This notebook followed a 92-residue minibinder against a helix-turn-helix protein from Oscillospiraceae.

Target sequence: MSNKISEENERYMQNLLCNIRLLRLEAGLSVKEMANIVGMEESLLLRLEAGEQADEFDSGHIFRYCHYFHVHPNELFGGWPIRRNAPPEP

Starting binder sequence: MKKEILEELKKIMSMLEDLGDKGEIDERVVIIVDDFKKFLEKYGLEEAVSFDAEPYRHYLGGNSPQGFKIRYNFVSLDIRKLISIIEKEINN

The two are predicted to dock like this:
Amino acid sequence: MSNKISEENERYMQNLLCNIRLLRLEAGLSVKEMANIVGMEESLLLRLEAGEQADEFDSGHIFRYCHYFHVHPNELFGGWPIRRNAPPEP
Amino acid sequence: MKKEILEELKKIMSMLEDLGDKGEIDERVVIIVDDFKKFLEKYGLEEAVSFDAEPYRHYLGGNSPQGFKIRYNFVSLDIRKLISIIEKEINN
């Protein structure tokens, strides 16, 4: 019997990957610029935005997205496309 | 020594996966996160992953099901990265 919660966790990761691409595009940032901001190689970000999970990706990268865009992790994982309920605080 | 470190790390991952397999992502994930932090400190591996329990507390106050699932995903991500690093070092 397949693990229902594991399928949910996979959806959470796919929601995240789709949302980081959306945030970058809405901000008008190139892949190179975004990768530099979050501290990853450009090639890694290209793979992530293509939907590929990669061993180099970690929680620190996710926190840098949250910091830069003033979003909560729940917003990144919670659904595609991302839905912001309030503006980021200054 | 690396093989023993890897086996201890895989044990932590196994405990996390067991919660996921049973559909029981609950407050027990907090214990596993603490075990992983202690593991990192024991072996001096904090720099190999960007793990930091403080952001978990900042973003994940309270005992909500969503908060436990986020902890599960973050720790799973960091453990997978570290397993990959250690396995590559063993295979060299």

Every structure and every binding outcome below was computed from models of the binder and target together; none was measured.

The first candidate carried phenylalanine in place of Lys69, with the starting binder as the current lead. Lys69 sat in helix 5, the binder's last helix, where it formed a salt bridge with the target's Glu8 and lay against the target's Tyr12. For the Phe69 variant, predicted affinity for the target relative to the current lead rose. Phe69 gave up the salt bridge but rested on the target's Ile5, Glu8, Asn9 and Tyr12. Elsewhere, the backbone hydrogen bond from the binder's Tyr59 to the target's His72 disappeared. The likely reason for the gain was that a nonpolar aromatic ring suited Ile5 and Tyr12 better than a charged chain did. Phe69 was carried forward.

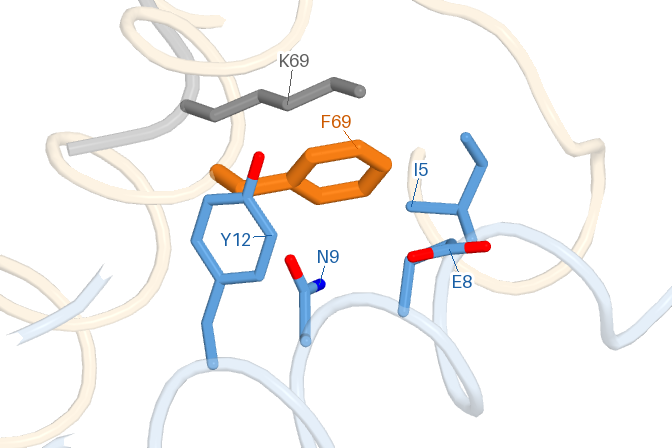
Close-up of phenylalanine in place of Lys69, with the old side chain gray, the new one orange, and the target's Ile5, Glu8, Asn9 and Tyr12 blue. Dashes in these pictures mark polar contacts in a single prediction; the text goes by what most predictions agree on, which may be fewer bonds.

The next candidate paired two neighboring replacements in helix 5: tryptophan in place of Arg80 and leucine in place of Lys81. Arg80 had only a marginal contact with the target's Gln53. Lys81 did much more, lying along the target's Asp55, Glu56 and Asp58 and forming a salt bridge with Asp58. In the Trp80 and Leu81 variant, modeled recognition of the target was far poorer than in the current lead. Neither new side chain could be placed reliably, so no new contacts could be read. Leucine has no charge to offer an acidic patch, which probably hurt, but the two replacements were not separated. The lead kept Arg80 and Lys81.

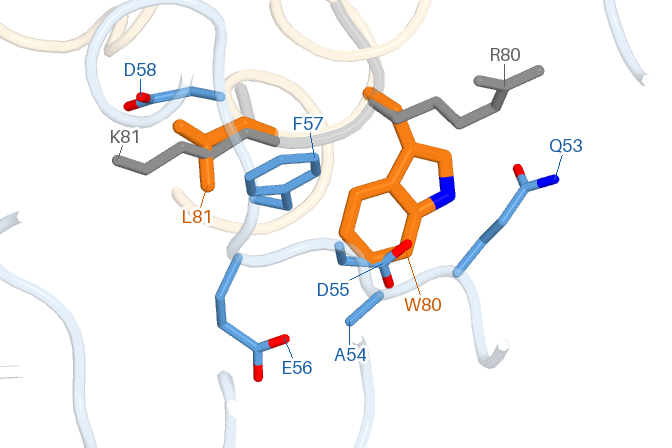
Close-up of tryptophan in place of Arg80 and leucine in place of Lys81, laid onto the earlier design's pose, near the target's Gln53, Ala54, Asp55, Glu56, Phe57 and Asp58.

The third candidate had alanine in place of Ser84, near the end of helix 5. In the current lead, Ser84 lay against the target's Asp55. Put simply, alanine at position 84 was predicted to make this binder stick to the target about as before. Ala84 still rested on Asp55. The serine's hydroxyl was probably contributing little here, since its removal left both the contact and the ranking much the same. The lead was unchanged and kept Ser84.

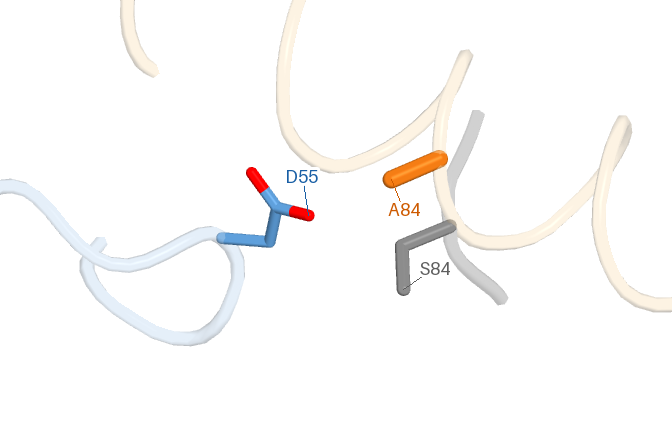
Close-up of alanine in place of Ser84, with the target's Asp55.

Two replacements came together in the fourth candidate: isoleucine in place of Gly23 and glutamate in place of Phe69. Gly23, in a loop, made only a slight contact with the target's Ile5. Phe69 covered the target's Ile5, Glu8, Asn9 and Tyr12. For the Ile23 and Glu69 variant, predicted affinity for the target relative to the current lead fell. The positions of both new side chains were too uncertain to assign contacts. A negative charge at position 69 would probably have been unwelcome near the target's Glu8, though Ile23 may have shared in the loss. Gly23 and Phe69 stayed.

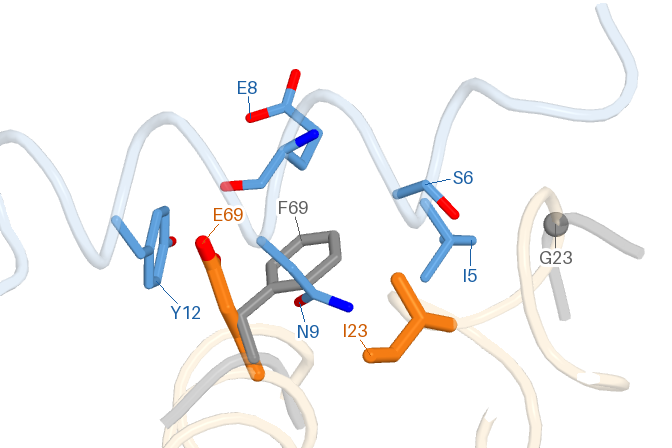
Close-up of glutamate in place of Phe69 and isoleucine in place of Gly23, laid onto the earlier design's pose, with the target's Ile5, Ser6, Glu8, Asn9 and Tyr12.

Position 80 was then changed alone, with histidine in place of Arg80. The arginine's only link to the target was its slight touch on Gln53. In the His80 variant, modeled recognition of the target was intact, at about the level of the current lead. His80 itself held no lasting contact with the target. Nearby in helix 5, the binder's Asn73 gained a hydrogen bond to the target's Asn9, and its Asp78 settled against the target's Ser59. Little was lost at position 80, probably because the arginine had so little contact to lose. Arg80 remained in the lead.

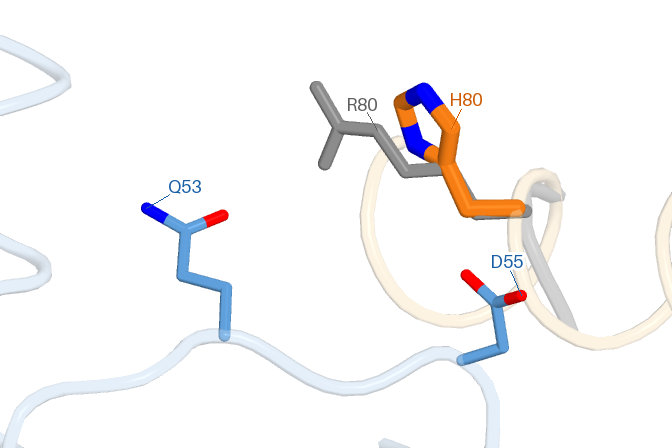
Close-up of histidine in place of Arg80, with the target's Gln53 and Asp55.

The same site was altered again, this time to methionine in place of Arg80. As before, the residue being replaced barely reached the target's Gln53. Put simply, methionine at position 80 was predicted to make this binder stick to the target less tightly than the current lead. Met80 had no dependable placement in the model, so its contacts could not be described. Nothing in the arginine's slight contact explained the drop, especially as histidine had held level at the same site. Arg80 stayed in place.

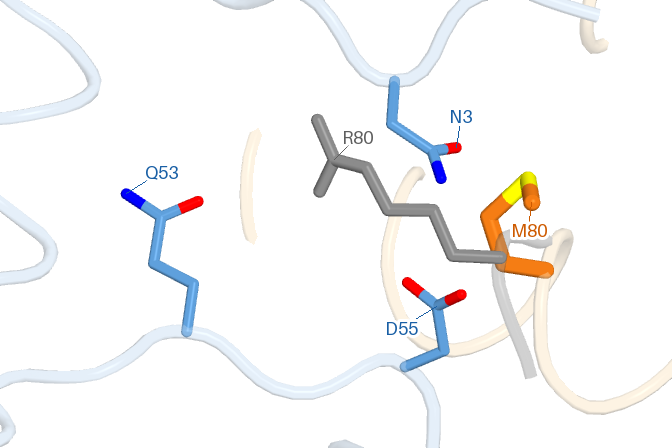
Close-up of methionine in place of Arg80, with the target's Asn3, Gln53 and Asp55.

The seventh candidate joined serine in place of Gln66 with glutamine in place of Asp78, both in helix 5. Gln66 lay against the target's Tyr12. Asp78 sat close to the like-charged Asp58 of the target, but it also hydrogen-bonded to the target's Ser59, both to its backbone and to its side chain. For the Ser66 and Gln78 variant, predicted affinity for the target relative to the current lead fell a long way. Neither replacement settled into a trustworthy position. Serine is shorter than glutamine and may have lost reach toward Tyr12, but the pair could not be untangled. Both original residues were kept.

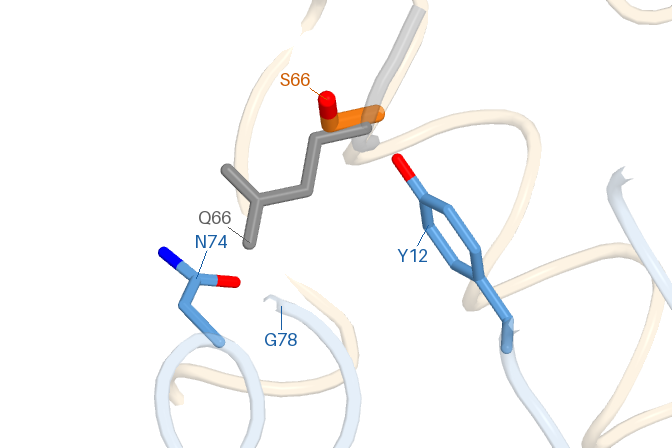
Close-up of serine in place of Gln66, laid onto the earlier design's pose, with the target's Tyr12, Asn74 and Gly78.

Isoleucine in place of Phe69 was the next replacement. The phenylalanine brought in by the first candidate still spanned the target's Ile5, Glu8, Asn9 and Tyr12. In the Ile69 variant, modeled recognition of the target was intact, roughly equal to that of the current lead. Ile69 kept only the contact with Tyr12, and the binder's Asn73 let go of the target's Phe77. Isoleucine is smaller than phenylalanine but also nonpolar, which probably explained why so little changed in the ranking. Phe69 was retained.

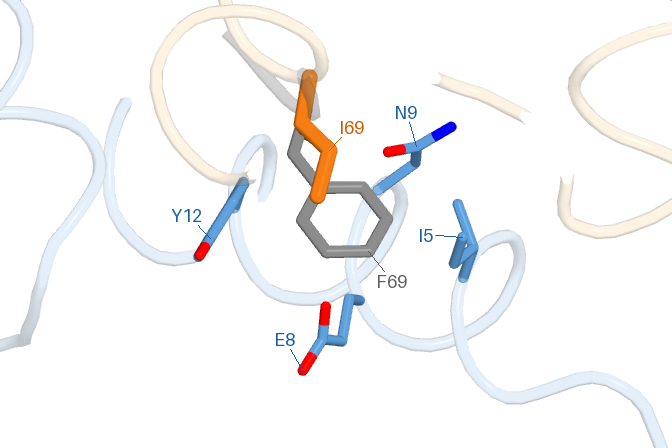
Close-up of isoleucine in place of Phe69, with the target's Ile5, Glu8, Asn9 and Tyr12.

The ninth candidate had histidine in place of Asp21, at the end of helix 1. In the current lead, Asp21 made a hydrogen bond to the target's Ser6. Put simply, histidine at position 21 was predicted to make this binder stick to the target about as before. His21 exchanged the Ser6 bond for one to the target's Asn3, and it also lay against Asn3. Meanwhile, the binder's Phe69 lost its contact with the target's Asn9. One polar contact had probably stood in for another, leaving little net effect. The lead kept Asp21.

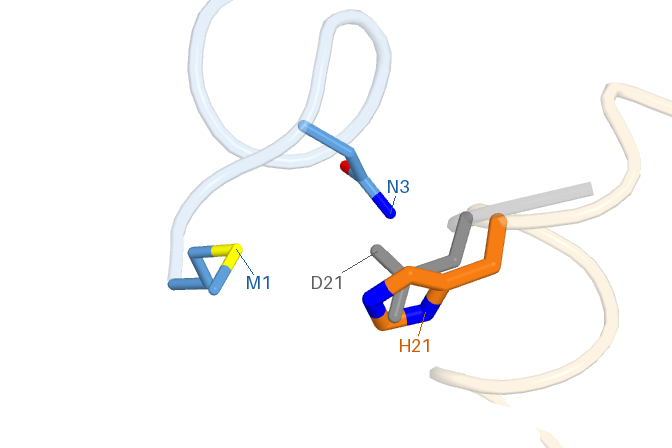
Close-up of histidine in place of Asp21, with the old binder laid onto the new pose and the target's Met1 and Asn3 shown.

Next came glutamate in place of Leu77, in helix 5. The leucine pressed against the target's Met13, Phe57 and Asp58. For the Glu77 variant, predicted affinity for the target relative to the current lead fell sharply. The new side chain had no firm position in the model. The likely trouble was charge: glutamate is poorly suited to Met13 and Phe57, and it shares its negative sign with Asp58. Leu77 stayed.

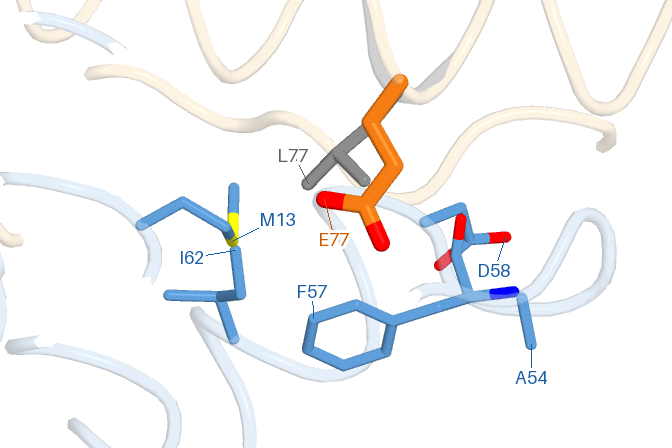
Close-up of glutamate in place of Leu77, laid onto the earlier design's pose, with the target's Met13, Ala54, Phe57, Asp58 and Ile62.

The eleventh candidate had glycine in place of Pro55, in helix 4. The proline rested on the target's Phe63. In the Gly55 variant, modeled recognition of the target was far better than in the current lead. Gly55 itself hardly met Phe63, but its neighbors did more. The binder's Ser50 now lay against the target's Gly60, while its Asp52 touched Phe63 and hydrogen-bonded to the target's His67. The contact between the binder's Phe69 and the target's Asn9 was lost. Removing the proline's bulk probably let the nearby loop sit closer. Gly55 was carried forward.

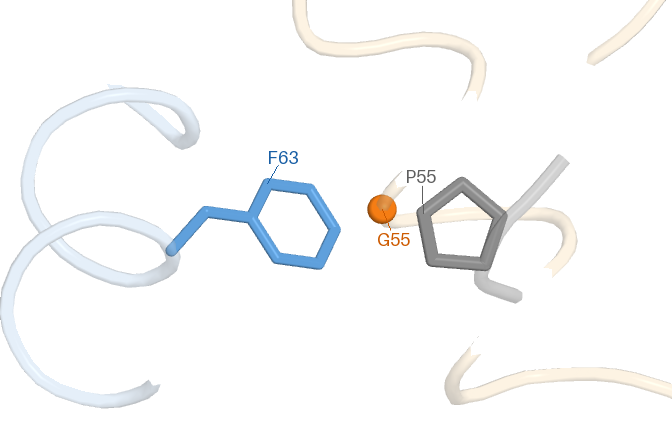
Close-up of glycine in place of Pro55, with the target's Phe63.

Proline in place of Tyr72 followed, in the middle of helix 5. Tyr72 lay against the target's Asn9. Put simply, proline at position 72 was predicted to make this binder stick to the target far less tightly than the current lead. Pro72 could not be located with any assurance. Proline tends to disrupt a helix when placed inside one, and this helix held much of the interface, so the damage probably spread beyond a single lost contact. Tyr72 was kept.

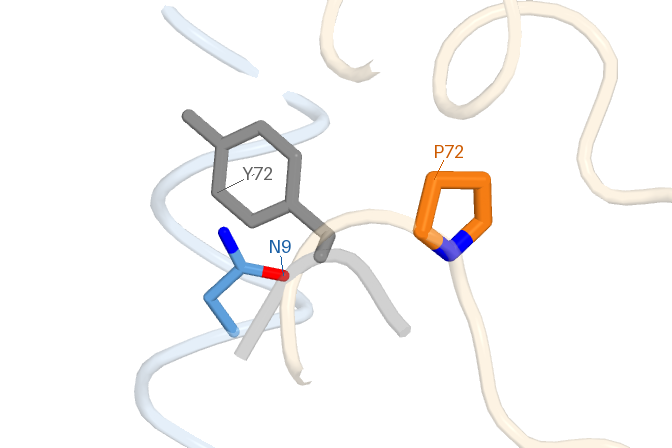
Close-up of proline in place of Tyr72, with the target's Asn9.

The thirteenth candidate had glutamate in place of Ser50, in the loop before helix 4. Ser50 rested on the target's Gly60. For the Glu50 variant, predicted affinity for the target relative to the current lead fell. Glu50 formed a salt bridge with the target's Arg64 but also came close to the like-charged Asp58. The binder's Gln66 and Ile70 gained contact with the target's Tyr12, and its Phe69 with Asn9. Against that, the binder's Asp52 and Tyr59 lost their hydrogen bonds to the target's His67, and Tyr59 left Cys66. Repulsion from Asp58 probably offset the new salt bridge. Ser50 remained.

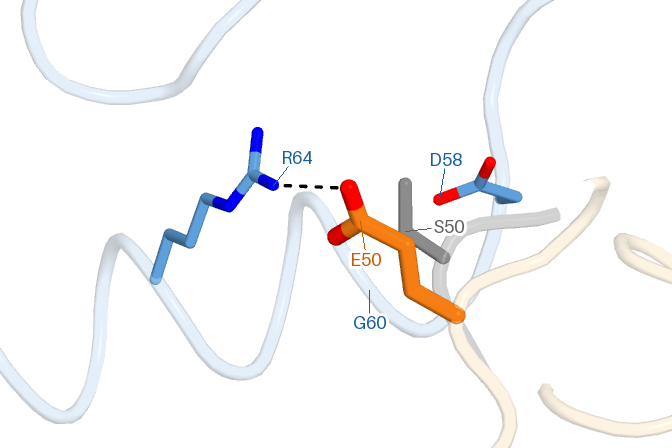
Close-up of glutamate in place of Ser50, with the target's Asp58, Gly60 and Arg64.

Glutamate in place of Phe74 was tried next. This helix 5 phenylalanine was surrounded by the target's Ser59, Ile62, Phe63 and Phe77. In the Glu74 variant, modeled recognition of the target was far poorer than in the current lead. The glutamate's location was unresolved. A charged side chain was probably a bad match for surroundings made mostly of Ile62, Phe63 and Phe77. Phe74 stayed.

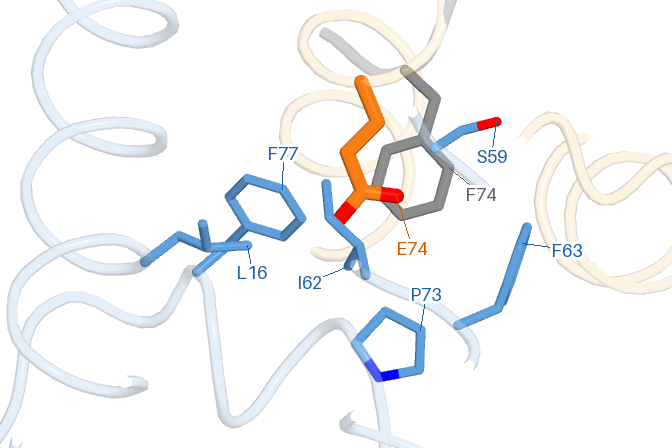
Close-up of glutamate in place of Phe74, laid onto the earlier design's pose, with the target's Leu16, Ser59, Ile62, Phe63, Pro73 and Phe77.

The fifteenth candidate put glutamate in place of Gln66. In the current lead, Gln66 lay against the target's Asn74. Put simply, glutamate at position 66 was predicted to make this binder stick to the target more tightly than the current lead. Glu66 touched the same Asn74, and no other contact changed. The two side chains are nearly the same size and differ mainly in charge, but the contacts did not show why the charge should help. Glu66 was carried forward.

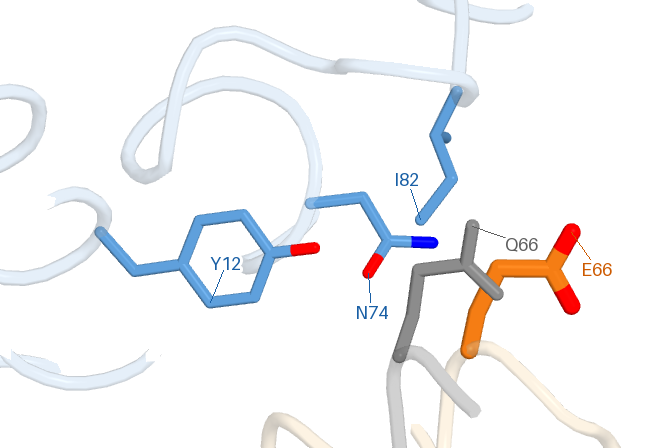
Close-up of glutamate in place of Gln66, with the target's Tyr12, Asn74 and Ile82.

Position 74 came up again, with tyrosine in place of Phe74. The phenylalanine still sat among the target's Ser59, Ile62, Phe63 and Phe77. For the Tyr74 variant, predicted affinity for the target relative to the current lead fell sharply. The model gave no reliable position for the tyrosine. Tyrosine keeps the aromatic ring and adds a hydroxyl, so the extra polar group was probably poorly accommodated among these nonpolar neighbors. Phe74 was kept.

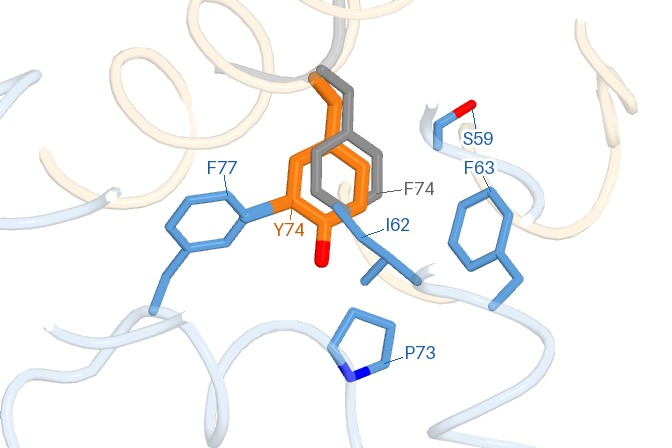
Close-up of tyrosine in place of Phe74, with the target's Ser59, Ile62, Phe63, Pro73 and Phe77.

The seventeenth candidate combined leucine in place of Gly20, in helix 1, with leucine in place of Phe74. Gly20 only grazed the target's Asn3 and Ile5, whereas Phe74 held its contacts with Ser59, Ile62, Phe63 and Phe77. In the Leu20 and Leu74 variant, modeled recognition of the target was better than in the current lead. Leu20 now lay on the target's Ile5, Ser6 and Asn9, and Leu74 kept all four contacts of the phenylalanine. The binder's Ile25 gained Ile5 and its Ile70 gained Tyr12, while its Glu66 lost Asn74 and its Tyr72 lost Ile5. The added nonpolar surface at position 20 probably helped, though the two replacements were never tested apart. Both were carried forward.

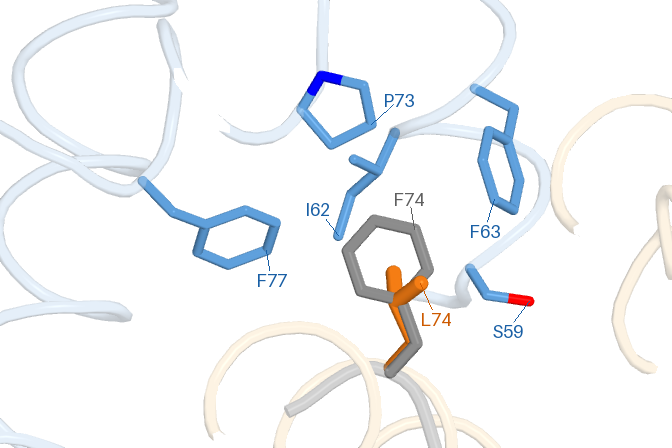
Close-up of leucine in place of Phe74, with the target's Ser59, Ile62, Phe63, Pro73 and Phe77.

Aspartate in place of Val49, in helix 3, was then joined with glutamine in place of Phe69. Val49 shared a backbone-to-backbone hydrogen bond with the target's Gly60, and Phe69 covered Ile5, Glu8, Asn9 and Tyr12. Put simply, aspartate at 49 with glutamine at 69 was predicted to make this binder stick to the target far less tightly than the current lead. Asp49 held no stable contact. Gln69 hydrogen-bonded to Asn9 and touched Tyr12, but lost Ile5 and Glu8. The binder's Leu20 also lost Ser6 and Asn9, and its Asp52 lost the hydrogen bond to His67. A few new contacts from the binder's Phe51, Tyr56 and Tyr59 did not make up for this. Polar glutamine was probably a weaker match for Ile5, but the share owed to Asp49 was unknown. Val49 and Phe69 stayed.

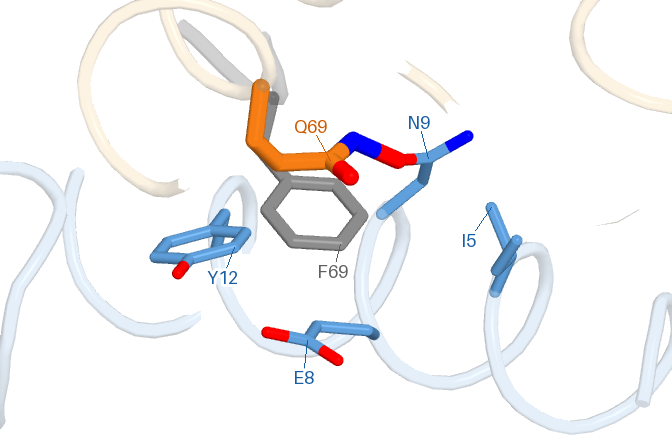
Close-up of glutamine in place of Phe69, with the target's Ile5, Glu8, Asn9 and Tyr12.

The last candidate paired glycine in place of Ser50 with phenylalanine in place of Tyr56, in helix 4. Ser50 rested on the target's Gly60 and Tyr56 on the target's Phe63. For the Gly50 and Phe56 variant, predicted affinity for the target relative to the current lead stayed about level. Gly50 made only faint contact with Asp58 and Gly60, while Phe56 kept Phe63 and added Ser59. The binder's Val49 gained Asp58, but its Tyr59 lost Cys66 and His67, including the hydrogen bond to His67. These gains and losses probably came close to canceling. Ser50 and Tyr56 were kept.

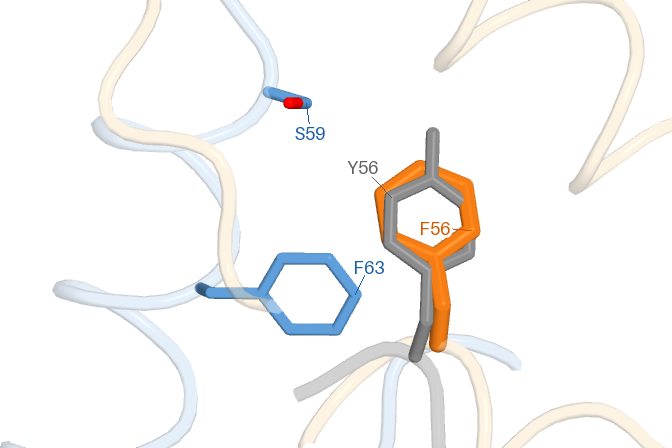
Close-up of phenylalanine in place of Tyr56, with the target's Ser59 and Phe63.

The best design overall was therefore the seventeenth candidate. It carried Leu20, Gly55, Glu66, Phe69 and Leu74, and was predicted to bind far better than the starting binder.

Final binder sequence: MKKEILEELKKIMSMLEDLLDKGEIDERVVIIVDDFKKFLEKYGLEEAVSFDAEGYRHYLGGNSPEGFFIRYNLVSLDIRKLISIIEKEINN

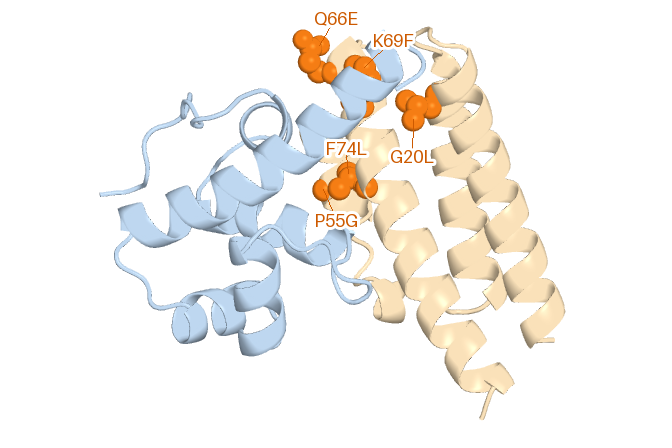
The whole final complex, with the target pale blue, the binder pale orange, and the side chains that differ from the starting binder shown as orange spheres.

Taken together, the predictions favored a binder whose helix 5 presented a nonpolar face to this target. Position 74, among the target's Ile62, Phe63 and Phe77, called for a purely nonpolar side chain. Phenylalanine served there, and leucine did so alongside Leu20, while glutamate and tyrosine were both predicted to be far worse. Position 77 favored leucine over glutamate beside Met13, Phe57 and Asp58. Position 69, facing Ile5 and Tyr12, favored phenylalanine over lysine, with isoleucine about equal to phenylalanine. Glutamate and glutamine fared worse there, but each was tested with a second replacement.

Near the target's Asp55, Glu56 and Asp58, the contacts favored keeping Lys81 for its salt bridge, although its loss was tested only together with Trp80. Additional negative charge near Asp58 looked risky, as Glu50 suggested. Asp78 was a partial exception, since it also hydrogen-bonded to Ser59; its replacement was tested only alongside Ser66.

Around Phe63 and His67, glycine at position 55 was strongly favored over proline, probably because it gave the neighboring loop room. Leucine at position 20 added contact with Ile5, Ser6 and Asn9, but its separate value remained unknown. Glutamate was favored over glutamine at position 66 for reasons the contacts did not reveal. Proline was best avoided at position 72, within helix 5. Positions 21 and 84 tolerated the single changes tried, while position 80 accepted histidine but not methionine, so even a residue with little contact was not free to become anything.